# Designing a minibinder for a RidA family protein

The target is a RidA family protein from Pseudonocardia.

Target sequence: MSRFERTVGQSPILPGTVSANGLVFTSGLIAPAAFAAITSGAVVPASRQIVDTVATLRATLAAAGVGVEDVVKVNAYLSSADLTADWNDAFLGVWPGGGPARTTLVVGFTSPAVHFELEAVAATP

Starting binder: SEEERVMRVYFKNFKAYLRIRGIEYDPDRRPELEKNRTYRQALAMLRAIFAILSEDGEERLEELLRR

Structure prediction before any mutation:
Amino acid sequence: MSRFERTVGQSPILPGTVSANGLVFTSGLIAPAAFAAITSGAVVPASRQIVDTVATLRATLAAAGVGVEDVVKVNAYLSSADLTADWNDAFLGVWPGGGPARTTLVVGFTSPAVHFELEAVAATP
Amino acid sequence: SEEERVMRVYFKNFKAYLRIRGIEYDPDRRPELEKNRTYRQALAMLRAIFAILSEDGEERLEELLRR
């Protein structure tokens, strides 16, 4: 029978990852400063949110024993289409030779503080 | 500062995460806690978050860990 492993996430009720059957699923990830800005109302520039969310993804995968090279699917959520070029640049910075399957959408977030969210699926080696 | 506030939020969440898993954080027990896999994983993630938040994030985390 499969068993699920979980890693720490951005809050006590939000795991970083859940793993089963050779796959690692991340929670939706946002920049740490944007997470805190939900309650404070601080402004975190969208470009910083993209960069810091990617850094959070790397740390989240590492906690599960995998890396960006193991990622097979990425979903990105943008507050505006104007962010598409910035996300594409970040994507190519992580996967310069092409990368995982991808979906990118413009969405409404539950807080106006959030401009970028990322989720990923990795395969264990 | 806002960075300080964010860091306190994540440190509080780190302690809450450990508590849910039956681990009480205590600065005087840090060598013993390092033997626990759940603690090491949670601390490593917290350290990465602090480094994302600030250039001096690891120093700031160590200050919170020591009290």

All structures and outcomes here are computed predictions, and none has been tested by experiment.

## Helix 3 and its neighbours

Problem: Trial 1 mutates the starting binder, our first reference, with E2R and Y17N in helix 1 and L53F in helix 3. What happens?

Solution: The design ranks far worse. In the reference, binder E2 hydrogen-bonds to target S40, Y17 rests on target V8, and L53 covers target P32 and A33. The variant cannot be placed reliably, and any of the three mutations could be responsible.

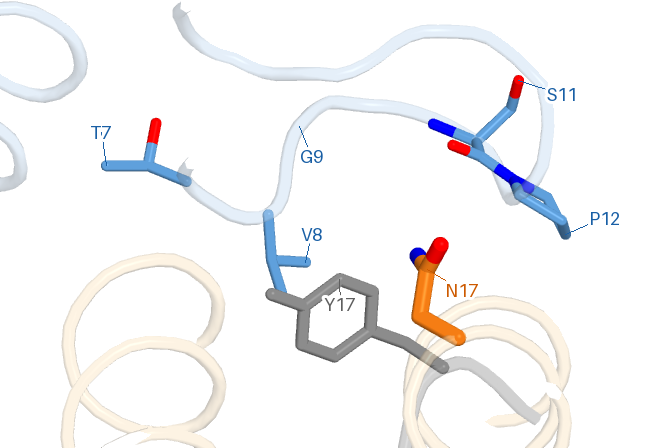
Binder Y17N, with the old side chain gray, the new one orange, and target T7, V8, G9, S11 and P12 blue. In every panel, a dashed line is a polar contact in that particular model; the discussion ignores those that don't recur across predictions.

Problem: What does I52N, alone in helix 3, do in trial 2?

Solution: It is predicted to be very harmful. Binder I52 nestles among target P32, D52, A55 and T56, whereas asparagine leaves no dependable binding mode. The two side chains are similar in size, so this patch probably needs nonpolar surface.

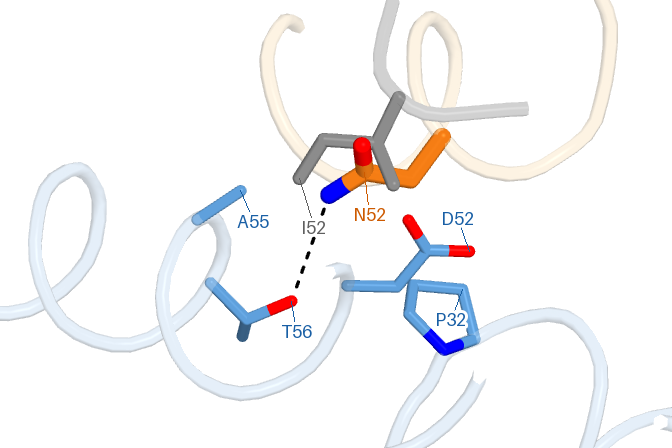
Binder I52N with target P32, D52, A55 and T56.

Problem: Trial 3 pairs A42I with I52V in helix 3. How do these nonpolar swaps fare?

Solution: They rank worse. Binder A42 only grazes target V8 in the reference, and the variant's placement is uncertain. Valine may be too short to fill the space I52 occupies, though the added bulk at 42 could also matter.

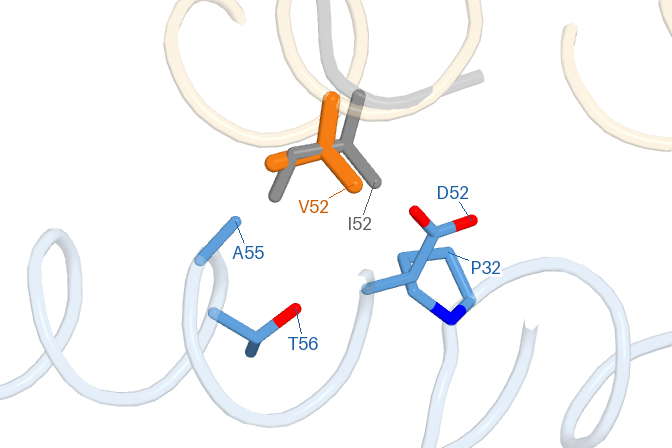
Binder I52V with target P32, D52, A55 and T56.

Problem: What follows from A48Y and I52D, in the same helix, in trial 4?

Solution: The modelled interaction gets much weaker, and no clear arrangement emerges. Aspartate would bring a negative charge close to target D52, while tyrosine might not fit where binder A48 brushes target A59.

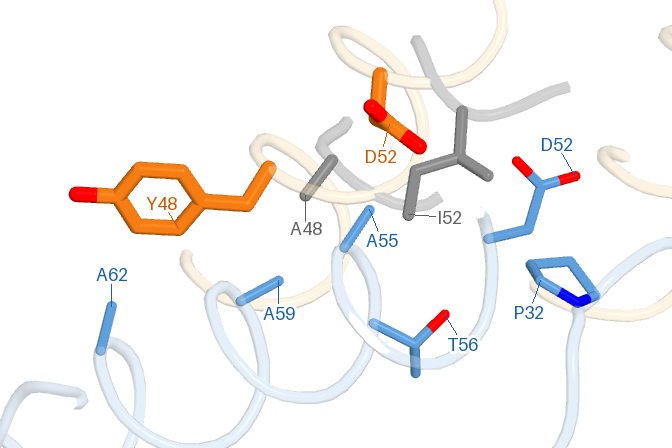
Binder I52D and A48Y with target P32, D52, A55, T56, A59 and A62.

## Along helix 1

Problem: Trial 5 removes a hydroxyl from helix 1 with Y10F. What is the effect?

Solution: The design ranks better and becomes the reference. Binder F10 still lies against target P32 and F35 and now meets target Q10, whose backbone gains a hydrogen bond from binder N13. A purely nonpolar ring may settle more comfortably here.

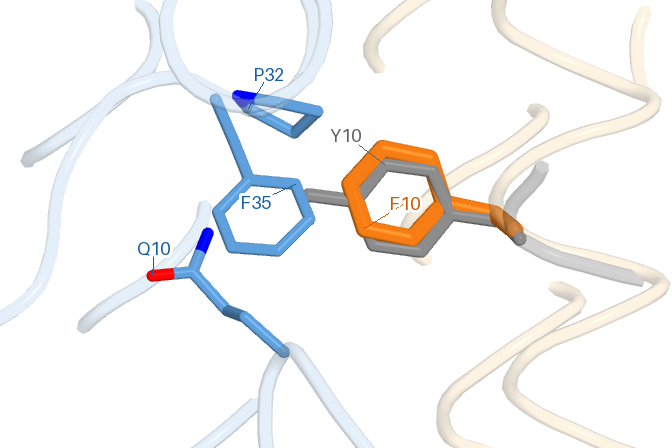
Binder Y10F with target Q10, P32 and F35.

Problem: Trial 6 shortens two side chains near the start of helix 1 with E2D and R5S. How does it compare?

Solution: The pair is predicted to be harmful. Binder E2 and R5 both hydrogen-bond to target S40, and R5 also bonds to the backbone of target A36. Neither replacement keeps a lasting contact, probably for lack of reach.

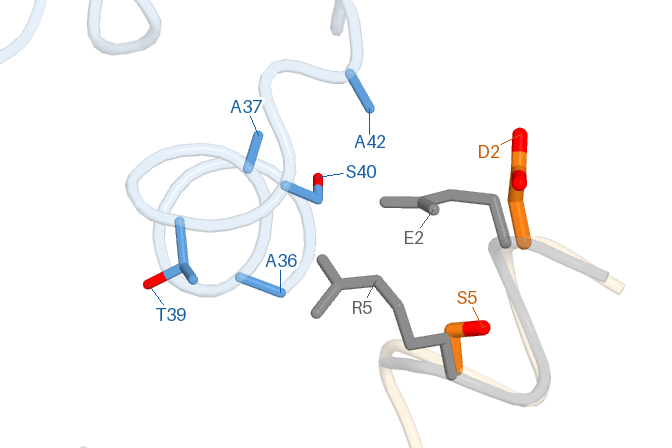
Binder R5S and E2D with target A36, A37, T39, S40 and A42.

## The target's N-terminal loop and nearby helices

Problem: Trial 7 combines A16E in helix 1 with M45Y in helix 3. Which way does the ranking move?

Solution: It ranks better, and both mutations join the reference. Binder E16 touches target P12, as alanine does. Binder Y45 keeps methionine's contacts with target V8, A59 and T60 and adds G9. The ring may span loop and helix more fully, although its effect is not isolated.

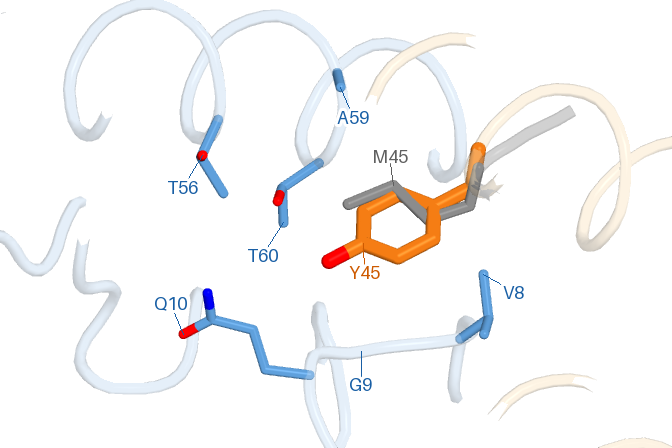
Binder M45Y with target V8, G9, Q10, T56, A59 and T60.

Problem: What do R5Q and N13F in helix 1, with Y45E in helix 3, produce in trial 8?

Solution: The modelled interaction is far weaker. With no trustworthy structure, the cause remains a guess. The mutations replace binder R5 and N13, which hydrogen-bond to the target, and put a charge where Y45 covers target V8 and A59.

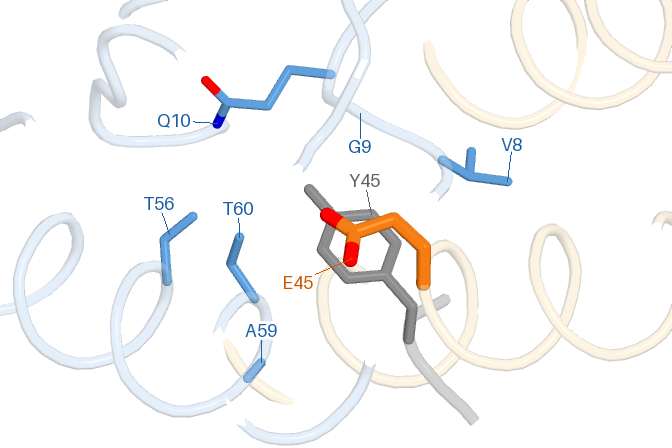
Binder Y45E with target V8, G9, Q10, T56, A59 and T60.

Problem: Trial 9 changes both helices with Y17F, Y45N and I52V. What would you expect?

Solution: This combination ranks far worse. Binder F17 trades target T7 for P12, N45 bonds to the backbone of target G9 but leaves A59 and T60, and V52 no longer reaches target T56. Hydrogen bonds from binder E2, R5 and N13 also disappear. The new contacts apparently cannot offset these losses.

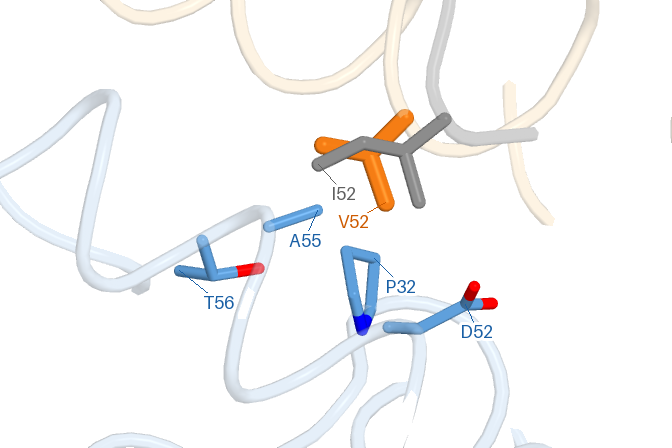
Binder I52V with target P32, D52, A55 and T56.

Problem: How does trial 10 fare with Y17R and I20V in helix 1 and Y45K in helix 3?

Solution: It is predicted to be very harmful, and the binder finds no convincing position. In the reference, both tyrosines lean on target V8, and I20 meets target P12. Flexible, charged side chains may be poor partners for that nonpolar surface.

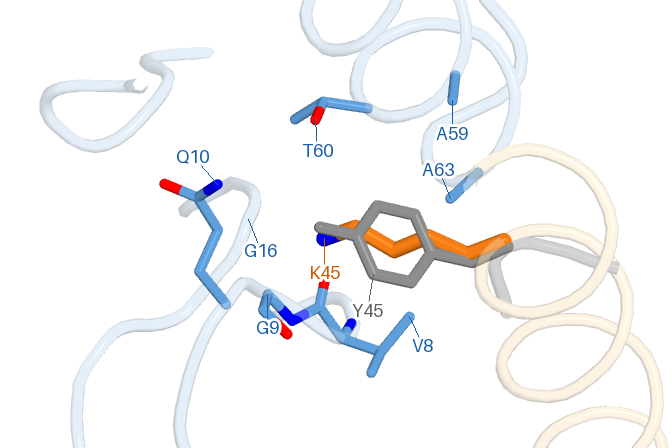
Binder Y45K, laid onto the earlier design's pose, with target V8, G9, Q10, G16, A59, T60 and A63.

Problem: Trial 11 makes Y17H in helix 1 and I49L in helix 3. What is the result?

Solution: The design ranks worse. Binder H17 touches more of the loop and bonds to the backbone of target S11. However, L49 only skims target P32, where isoleucine sits snugly, and binder I20 loses target P12. Lost packing may outweigh the added polar contact.

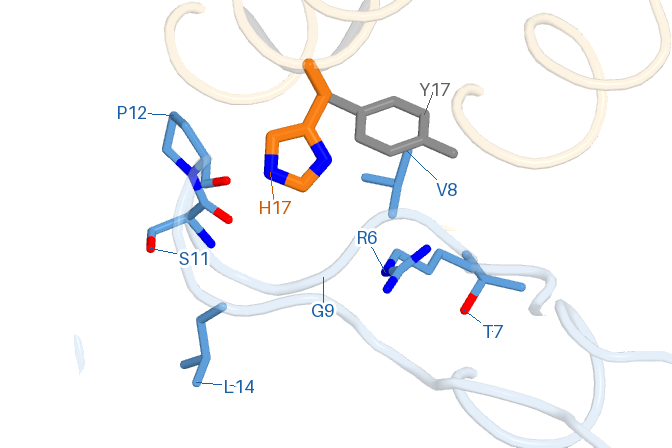
Binder Y17H with target R6, T7, V8, G9, S11, P12 and L14.

Problem: What does R5W, alone in helix 1, do in trial 12?

Solution: The modelled interaction gets weaker. Tryptophan lies against target S40 but lacks arginine's hydrogen bonds to it and to the backbone of target A36. Binder I52 also loses target T56. Bulk seems a poor substitute for those bonds.

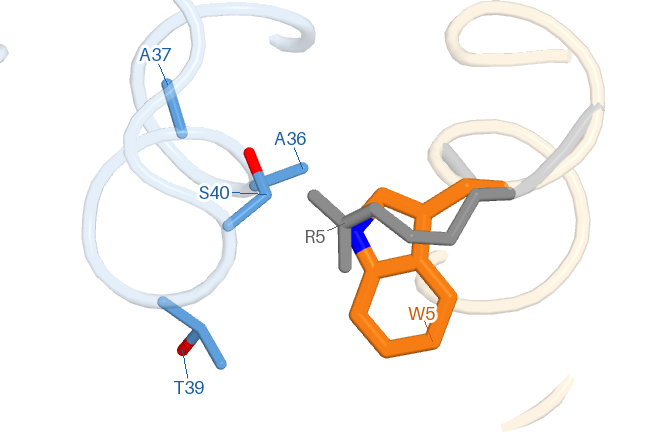
Binder R5W with target A36, A37, T39 and S40.

Problem: Trial 13 removes another helix 1 hydroxyl with Y17F, this time alone. How does it rank?

Solution: It ranks worse. The ring still meets target T7 and V8, so its own contacts do not explain the drop. Binder N13 and I20 both lose target P12, which suggests a shift along the loop.

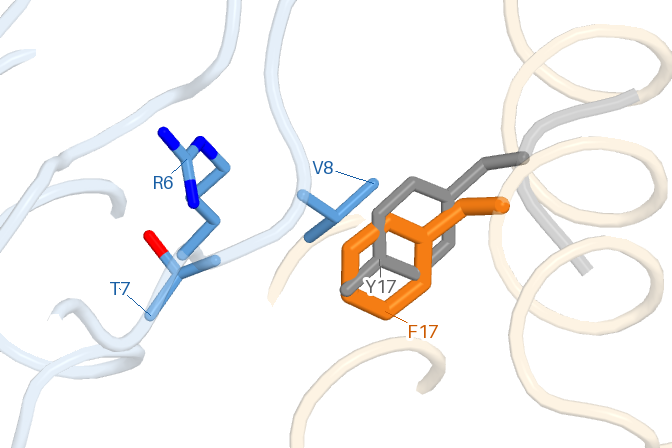
Binder Y17F with target R6, T7 and V8.

Problem: Trial 14 combines F10Y and Y45R with L64Y in helix 4. What happens?

Solution: The set is predicted to be very harmful. Binder Y10 gains hydrogen bonds to target Q10 and the P32 backbone, but R45 holds only the loop, giving up target A59 and T60. Binder E2 and N13 lose hydrogen bonds, and position 64 stays off the interface. Losing the bridge at 45 may contribute, as may undoing Y10F.

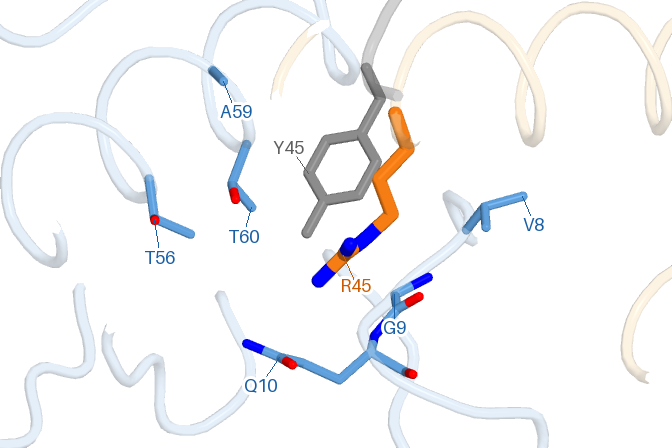
Binder Y45R with target V8, G9, Q10, T56, A59 and T60.

## Around target P32 and F35

Problem: Trial 15 makes V9F and I20L in helix 1 and L53T in helix 3. How does it compare?

Solution: The modelled interaction gets stronger, and all three mutations enter the reference. Binder F9 covers target F35 and A36, whereas valine hardly reaches F35. Binder L20 stays on target P12, T53 only brushes target P32, and Y45 gains a hydrogen bond to target T60. Binder E2 and R5 lose their hydrogen bonds. The new aromatic packing may compensate, but no single mutation can take the credit.

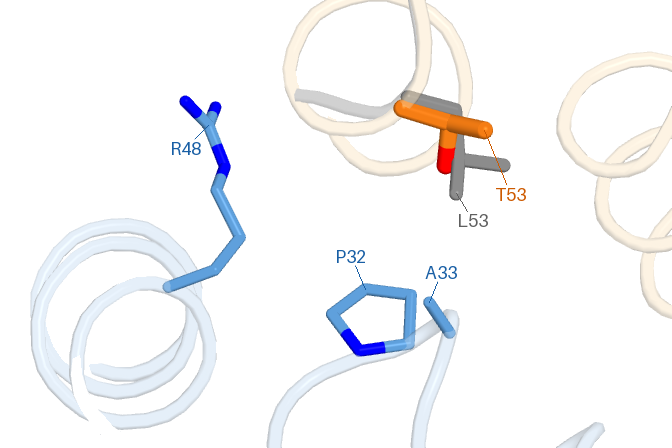
Binder L53T with target P32, A33 and R48.

Problem: What comes of F9L and N13T in helix 1, plus I52K in helix 3, in trial 16?

Solution: The design ranks far worse, with no reliable placement. Lysine brings charge to the patch that disfavors asparagine in trial 2. The other mutations may disturb binder F9 on target F35 and binder N13 on target P12.

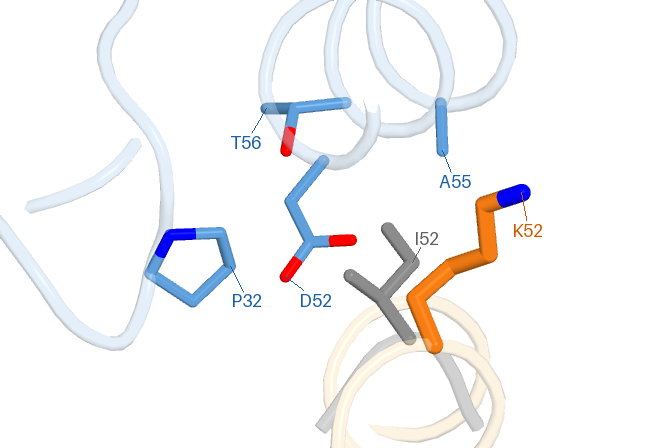
Binder I52K, laid onto the earlier design's pose, with target P32, D52, A55 and T56.

Problem: Trial 17 enlarges three side chains with N13Y in helix 1 and A48L and I52Y in helix 3. What is the effect?

Solution: The modelled interaction becomes much weaker, and its geometry is uncertain. Binder N13 already touches target P12, A48 lies near target A59, and I52 sits between target P32 and T56. Larger residues may crowd these sites.

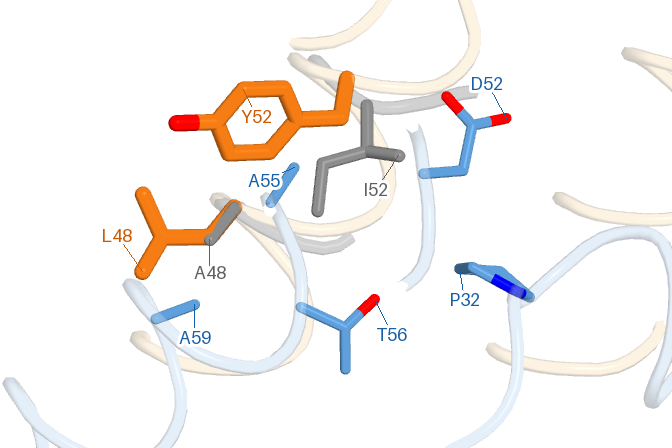
Binder I52Y and A48L with target P32, D52, A55, T56 and A59.

## The whole interface

The best design comes from trial 15 and carries V9F, Y10F, A16E, I20L, M45Y and L53T. It ranks far better than the start, and its interface is predicted with confidence.

Final binder: SEEERVMRFFFKNFKEYLRLRGIEYDPDRRPELEKNRTYRQALAYLRAIFAITSEDGEERLEELLRR

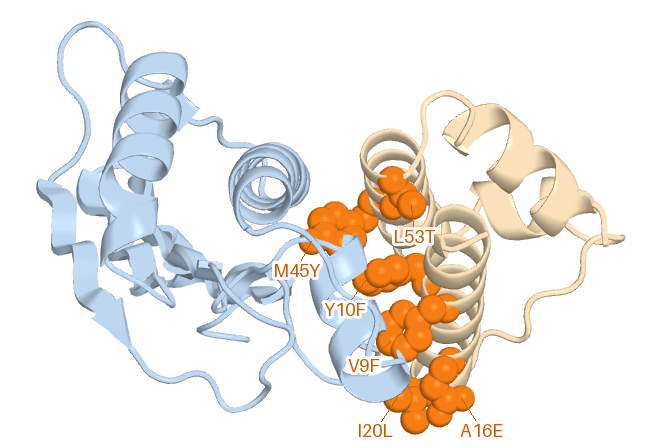
The final complex, with the target pale blue, the binder pale orange, and side chains that differ from the start as orange spheres.

The predictions favor a largely nonpolar face formed by two binder helices. On helix 3, they favor isoleucine at 52 against target P32, D52, A55 and T56, supported by binder I49. Every design that replaces I52 ranks worse, although only asparagine is tried alone. Tyrosine at binder 45 links the target's loop to its A59 and T60, while designs with a charged residue or asparagine there, always alongside other mutations, rank far worse.

On helix 1, the predictions favor phenylalanine at 10, and possibly 9, around target F35. They prefer tyrosine at 17 on target V8 and P12, with binder N13, E16 and L20 also meeting P12. They disfavor shortening binder E2 and R5 together, placing tryptophan at 5, and giving up nonpolar packing in exchange for new hydrogen bonds.